# A minibinder on the helical face of a bacterial nucleotidyltransferase

A methionine stood at the centre of this site on a bacterial nucleotidyltransferase, with side chains from both helices of a 63-residue minibinder gathered around it. All structures here were computed, and each change in binding reflects a prediction of the variant's interface rather than a measurement.

Target sequence: MQDIRWQQRFDNLQSAYSRLQEAVAANKQAPDNQLIQMALIKSFEMTFELSWKTMKDYLKYNGIDVKLPREIIKQAFATDLITDGQMWMDMLEDRNLMAHTYDEARALEAIDHICRRYLAGLEQLHQYLCARLA

Starting binder: MTQNERDIKEAFRLLFGGMPAKYVLGDEALARRRFREARDILRRYAERNGEDFDFMPSDEEFQ

Folding the sequences together gives this model.
């Protein structure tokens, strides 16, 4: 079977997503542990980065060549690859906000958003792409 | 300020205060170096305090 780019990147995404899920579980058990907080934020950053890049590769494999994250999210929503386009736009804005203006309160807000909202969107994408492997 | 507090602040600074290297400047080499430095600080912190640090992925896992 030919190696397919989006499937290779999806392998890395699955690993990053697993690490994020572990960090989220650990954070629930010890919410004040700053080591876990940083691991959670870094795992989210990597999971989100791999997510939109996997979406880019998937879209290109299916004839849609878009390169910028916002356009990738728009096309992923337009093609039902993701079901909540606004959530993915909000993830992008949170990632960008953490890169520009950072403090501990901002980190705790991001963790709350990840744990309460963003995991559902990440899970939906994961399930969609897993189904496309079969 | 304790060594633990200094390490946490420096790791946050490297991870987030300097993070525009990747997302604003597009400088992947600088971003990887800063992420690696943050991870190394946190690994030393975890070893010193008997904490599990197995949650932080390395940048080499993601291409």
């Amino acid at each position: 079977m030919q190696d397919i780019r989006w499937q290779q990147r999806f392998d890395n995404l699955q690993s990053a997503y697993s690490r994020l899920q572990e960090a989220v579980a650990a954070n629930k058990q010890a919410p004040d542990n700053q080591l876990i907080q940083m691991a959670l934020i870094k795992s989210f950053e990597m999971t989100f980065e791999l997510s939109w890049k996997t979406m880019k590769d998937y879209l290109k494999y299916n004839g849609i060549d878009v390169k910028l994250p916002r356009e990738i999210i728009k096309q992923a929503f337009a093609t039902d690859l993701i079901t909540d386009g606004q959530m993915w736009m909000d993830m992008l804005e949170d990632r960008n906000l953490m890169a520009h203006t950072y403090d501990e309160a901002r980190a705790l807000e991001a963790i709350d958003h990840i744990c309460r909202r963003y995991l559902a969107g990440l899970e939906q994408l994961h399930q969609y792409l897993c189904a496309r492997l079969a | 300020m304790t060594q633990n507090e200094r390490d946490i602040k420096e790791a946050f600074r490297l991870l987030f205060g300097g993070m525009p290297a990747k997302y604003v400047l597009g400088d992947e080499a600088l971003a990887r170096r800063r992420f690696r430095e943050a991870r190394d600080i946190l690994r030393r912190y975890a070893e010193r305090n008997g904490e599990d640090f197995d949650f932080m992925p390395s940048d080499e896992e993601f291409q």

That methionine, target Met38, lay against Ile8, Ala11, Phe12 and Leu15 of the binder's first helix and Leu42 of its second. The far end of the first helix reached target Glu45 and Ala99, while the binder's C-terminal loop ran from target Asn33 past Arg19 to Met46.

## The C-terminal loop and the middle of the first helix

The first swap, F55L, changed a binder loop residue that rested on target Glu22, Ala26 and Ile36 and hydrogen-bonded to Arg19 through its backbone. For this variant, predicted affinity improved greatly, and it became the current lead. Leucine kept all of those partners except Ala26, although binder Tyr45 and Phe53 left target Leu35 and binder Asp59 lost its salt bridge to target Lys42. A smaller hydrophobic group may have seated the loop better, but the contacts alone did not explain the gain.

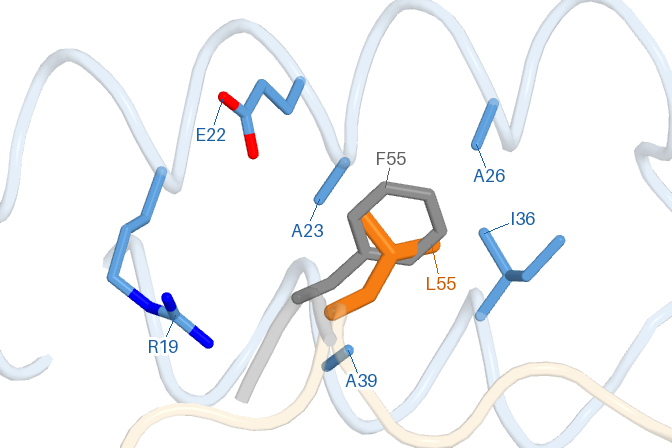
F55L beside target Arg19, Glu22, Ala26 and Ile36, with the old side chain gray, the new one orange and target residues blue. In every panel, a dashed line is a polar contact in that particular model; the discussion ignores those that don't recur across predictions.

F16L replaced a ring on the first helix that touched target Ile41 and Tyr102. Modelled binding was sharply diminished, and the swap was dropped. The variant could not be placed reliably on the target; perhaps leucine lacked the reach to span those two residues.

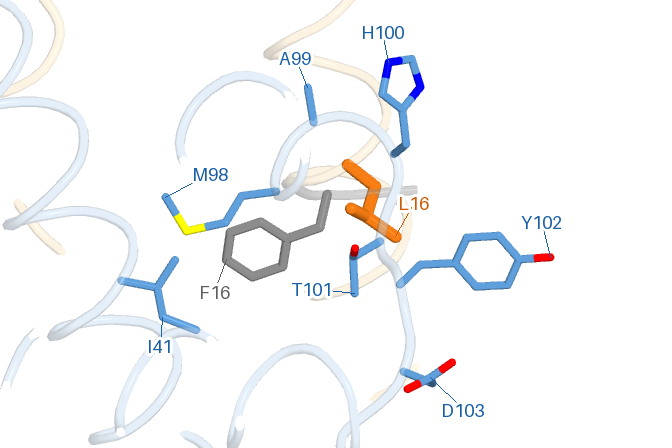
F16L laid onto the earlier design's pose, near target Ile41, Met98 and Tyr102.

E61D shortened a loop residue that lay against target Arg19 and formed a salt bridge with it. The prediction was essentially unchanged relative to the current lead, which kept its glutamate. Aspartate preserved the bridge and also touched target Met46, suggesting that either length of acid could serve.

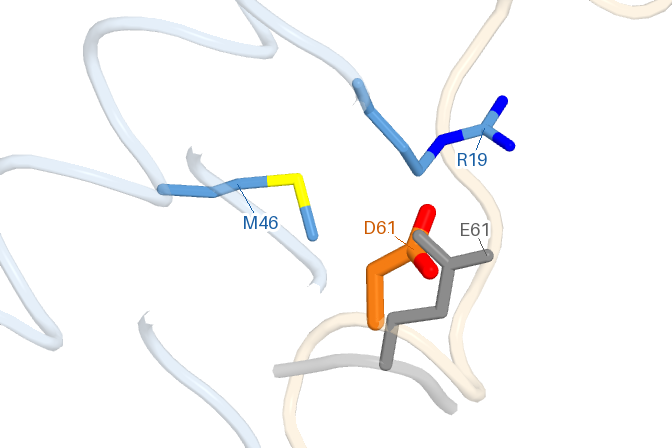
E61D with target Arg19 and Met46.

Earlier in the loop, E51I removed a glutamate that hydrogen-bonded to target Asn33. Computed affinity declined steeply, so Glu51 stayed. No dependable binding arrangement emerged. Isoleucine has no side-chain group for hydrogen bonding, and the swap may have released a tether at the start of the loop.

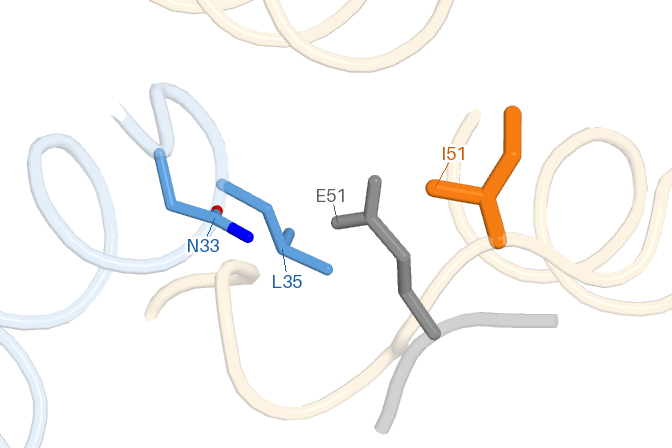
E51I superimposed on the earlier design's pose, beside target Asn33 and Leu35.

Near the binder's C terminus, F62L exchanged a ring that leaned on target Met46. Expected binding was much diminished, and the design was set aside. Its position on the target was uncertain, but a flat ring plausibly covered the methionine in a way that a branched side chain could not.

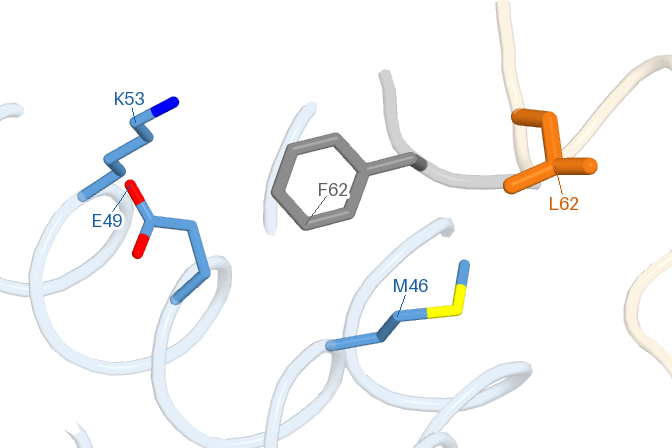
F62L laid onto the earlier design's pose, with target Met46, Glu49 and Lys53.

## Around target Met38 and Leu35

F12W enlarged a first-helix residue that contacted target Met38, Tyr102 and Ala107. Predicted binding improved relative to the current lead, and this design took over, carrying F55L with it. Trp12 gave up Tyr102, kept the other contacts, reached target Gln37 and Glu104, and hydrogen-bonded to Gln34. The indole's broader face and its NH probably suited this partly polar edge. Elsewhere, binder Asp59 regained target Lys42 and binder Pro57 met target Ala39, while binder Phe16 and Leu55 drew away from target Ile41 and Ile36, respectively.

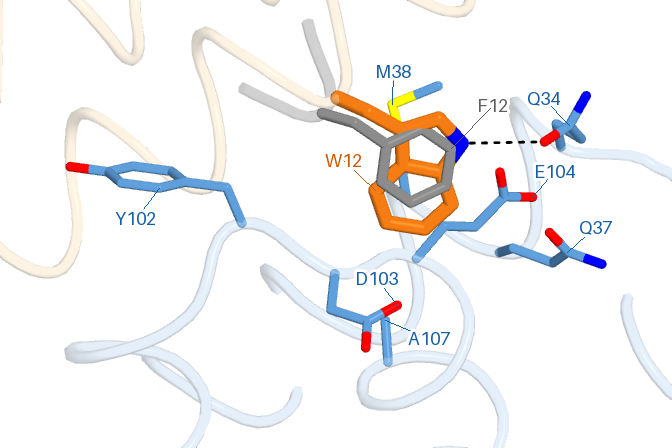
F12W among target Gln34, Gln37, Met38, Tyr102, Glu104 and Ala107.

On the second helix, L42Y replaced a leucine nestled against target Leu35 and Met38. For this variant, modelled affinity fell a long way, and leucine was retained. Tyrosine still touched Leu35 but traded Met38 for target Ala39, which lost its contact with binder Pro57. The ring seemed too long for the space and may have crowded the loop.

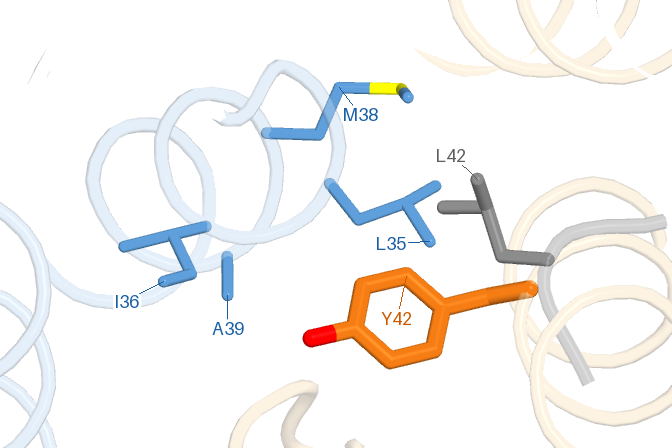
L42Y against target Leu35, Ile36, Met38 and Ala39.

## The middle of the loop and the start of the first helix

L55D put an acid where binder Leu55 lay on target Glu22, its backbone bonded to target Arg19. Predicted binding was greatly diminished, and the current lead stood. The complex had no well-defined arrangement. A carboxylate would probably repel Glu22, besides giving up leucine's nonpolar surface.

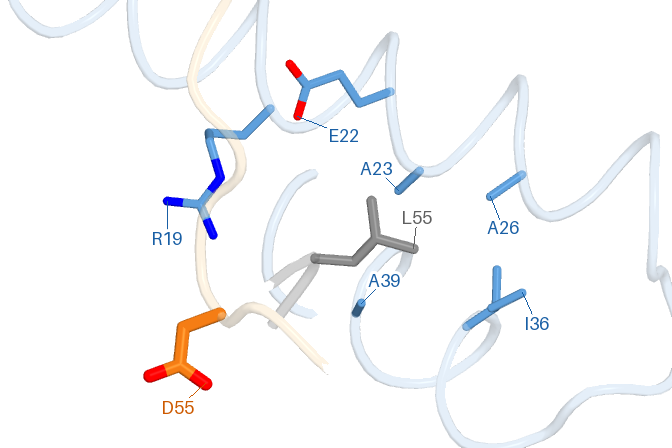
L55D overlaid on the earlier design's pose, near target Arg19, Glu22 and Ala26.

L55G removed the same leucine's side chain, the part suited to resting on target Glu22. Computed binding was far weaker than for the current lead, so Leu55 stayed, and again the binder found no reliable placement. Since glycine is uncharged, repulsion could not explain both results. The position appeared to need a moderately sized hydrophobic group, and glycine may also have loosened the backbone that met target Arg19.

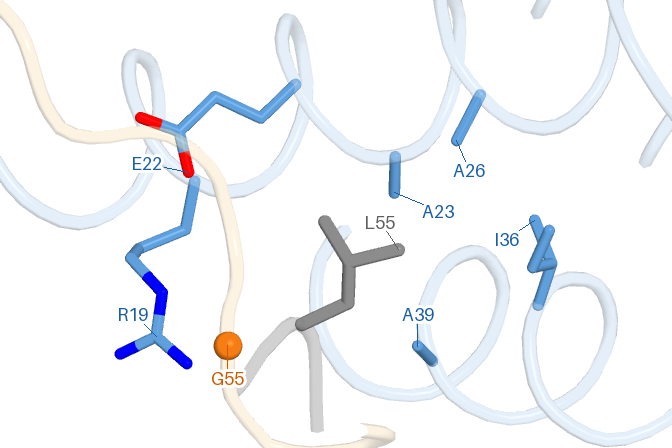
L55G laid onto the earlier design's pose, near target Arg19, Glu22 and Ile36.

I8Y changed a residue early in the first helix that sat against target Gln34 and Met38. Predicted affinity declined severely, and the swap was not kept. With no trustworthy structure to inspect, the likeliest inference was that tyrosine overfilled a spot suited to compact isoleucine.

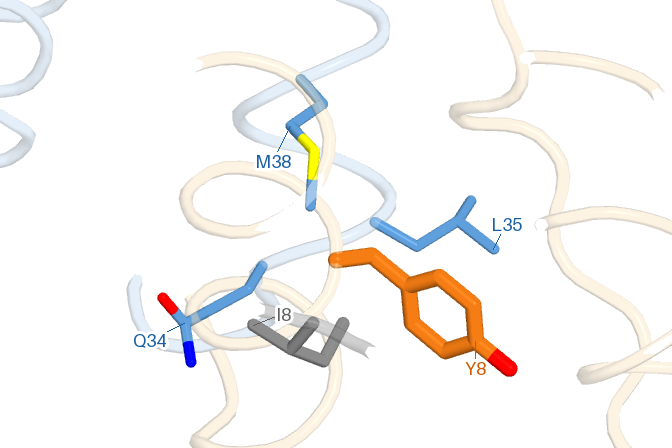
I8Y superimposed on the earlier design's pose, with target Gln34, Leu35 and Met38.

P57Y replaced the loop proline cradled by target Ala39, Lys42, Ser43 and Met46. Modelled binding was heavily diminished, and proline remained. The tyrosine lay instead along target Leu35, Met38 and Ala39, hydrogen-bonding to the backbones of Leu35 and Ala39. Binder Glu51 and Met56 also picked up Leu35, but binder Asp54 and Leu55 lost their backbone bonds to target Arg19, and Leu55 left target Glu22. The new contacts apparently came at the price of pulling the loop out of its seat.

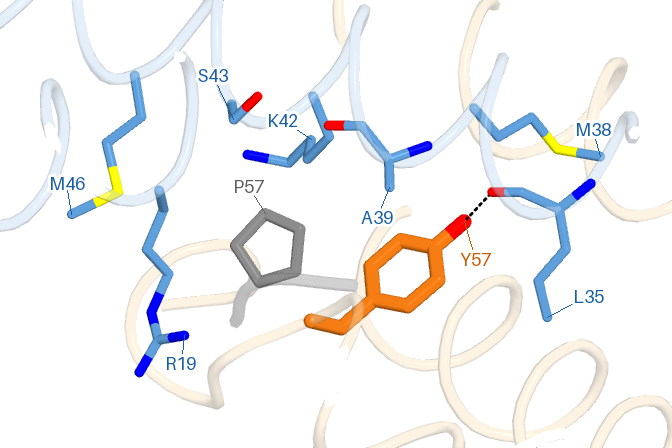
P57Y with target Arg19, Leu35, Ala39, Lys42 and Met46.

## Beside target Lys42 and Met46

L15F introduced a ring on the first helix, where leucine touched target Met38, Ile41 and Lys42. The prediction was about level with the current lead, so leucine was kept. Phenylalanine held Ile41 and Lys42 but not Met38, and binder Leu55 lost its backbone bond to target Arg19. There seemed to be room for a larger hydrophobic group, though no reward for it.

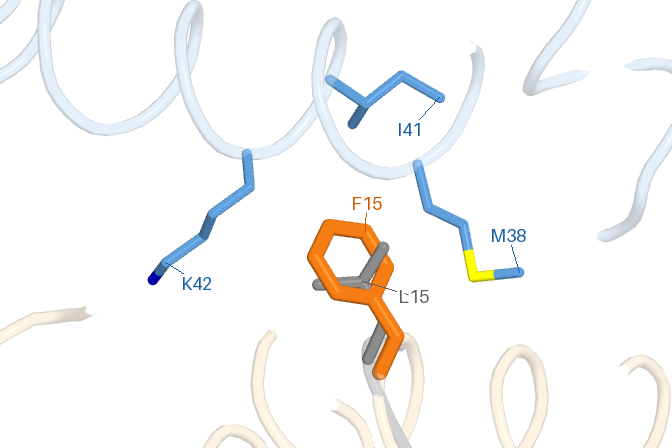
L15F beside target Met38, Ile41 and Lys42.

F62H revisited the binder's last phenylalanine, which by then contacted target Ser15, Ala16 and Met46. For this variant, expected affinity held steady, and the current lead was unchanged. Histidine lay against target Met46 and Leu50. Set beside the leucine result, this suggested that a flat ring mattered more here than hydrophobicity.

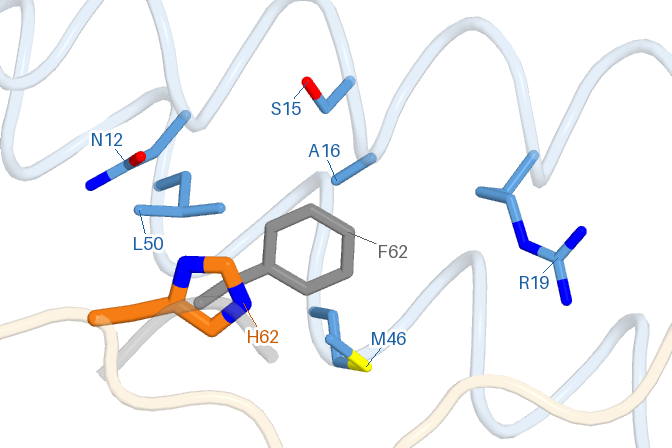
F62H among target Ser15, Ala16, Met46 and Leu50.

## Along target Glu45, Ala99 and Tyr102

P20R replaced a proline within the first helix that rested on target Ala99 and Tyr102. Predicted binding was enhanced, and the swap joined F55L and F12W in the current lead. Arg20 itself only grazed Ala99. Binder Phe16, however, gained target Asp103 and Glu104, and binder Val24 gained Ala99, while binder Met19 and Met56 left target Glu45 and Met38, respectively. The benefit was probably indirect: proline interrupts helical hydrogen bonding, and removing it may have let the helix settle against the target.

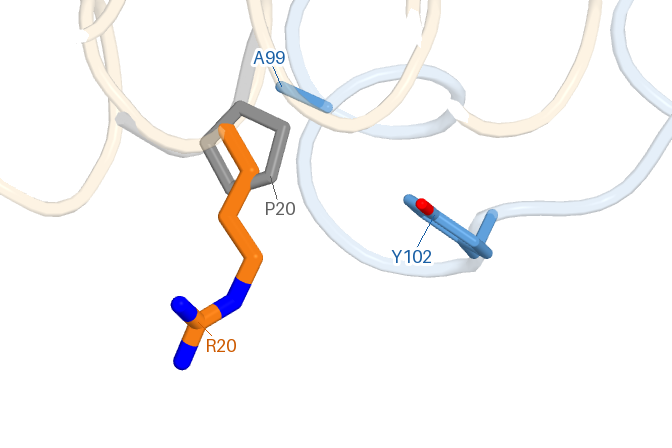
P20R next to target Ala99 and Tyr102.

L15R placed a charge where binder Leu15 met target Met38, Ile41 and Lys42. Computed binding weakened relative to the current lead, and the swap was discarded. Arginine formed a salt bridge with target Glu45, but it left Met38 and Ile41 and sat close to the positive Lys42. That lysine also lost binder Phe35 and gained binder Arg39 as a neighbour. Repulsion and lost nonpolar contact likely outweighed the new bridge.

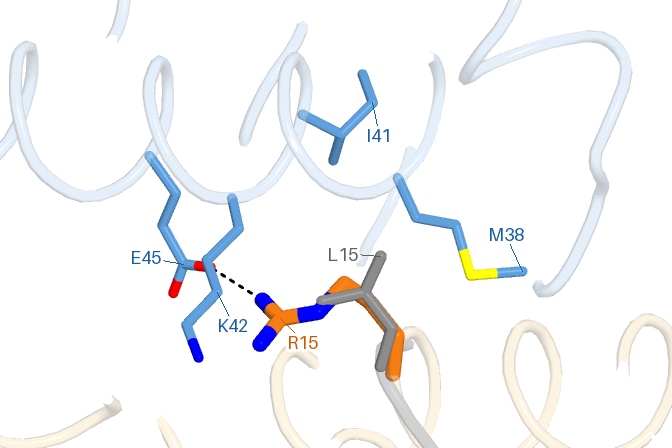
L15R with target Met38, Ile41, Lys42 and Glu45.

Y23F took the hydroxyl from a first-helix tyrosine that hydrogen-bonded to target Glu45 and Glu49 and lay against both, along with Arg95 and Ala99. Modelled affinity held roughly steady, and tyrosine stayed. Phenylalanine kept the packing without the hydrogen bonds, so the ring probably did most of the work. Bonds to exposed carboxylates often add little, because water can supply them too.

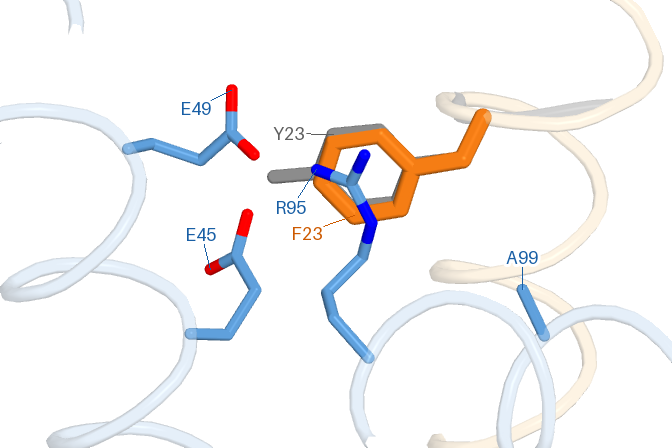
Y23F against target Glu45, Glu49, Arg95 and Ala99.

R13I changed a first-helix arginine that touched target Tyr102 and shared a backbone hydrogen bond with it. Predicted binding was preserved, and the swap was not carried forward. Isoleucine made no consistent contact with the target, which implied that this peripheral interaction contributed little.

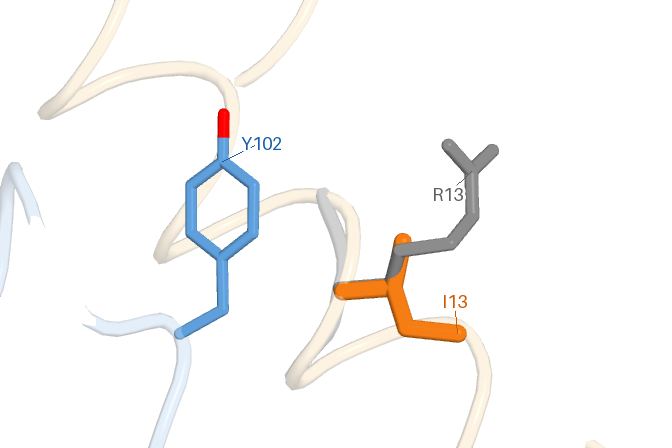
R13I beside target Tyr102.

## The interface as a whole

The best design combined F12W, P20R and F55L. Its predicted binding ranked far above that of the start, and its interface was modelled with confidence.

Final binder: MTQNERDIKEAWRLLFGGMRAKYVLGDEALARRRFREARDILRRYAERNGEDFDLMPSDEEFQ

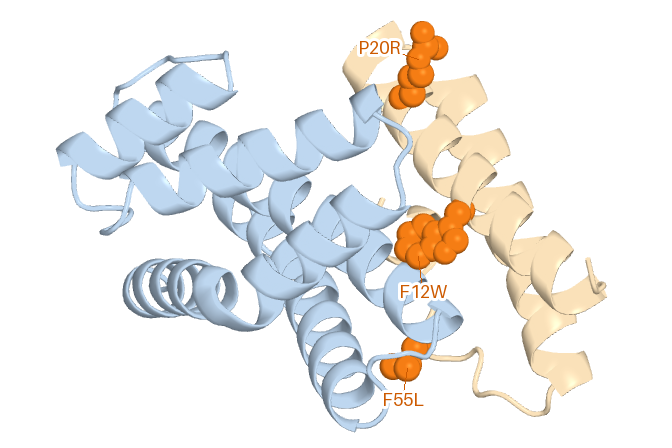
The final complex, with the target pale blue, the binder pale orange and the side chains that differ from the start as orange spheres.

The predictions favored a hydrophobic collar around target Met38, with compact aliphatic side chains at binder positions 8 and 42, leucine or phenylalanine at 15, and a tryptophan at 12 able to bond to target Gln34. Farther along the binder's first helix, they favored phenylalanine over leucine at 16 and arginine over proline at 20. Either tyrosine or phenylalanine served at 23, and position 13 tolerated the loss of its contact.

In the binder's loop, they favored a hydrogen-bonding glutamate at 51, leucine at 55 and proline at 57, with the backbone held against target Arg19. Either acid suited 61, and 62 did best with a flat ring. The changes to avoid were tyrosine at 8, 42 or 57, isoleucine at 51, aspartate or glycine at 55, leucine in place of the rings at 16 and 62, and a positive charge at 15 beside target Lys42.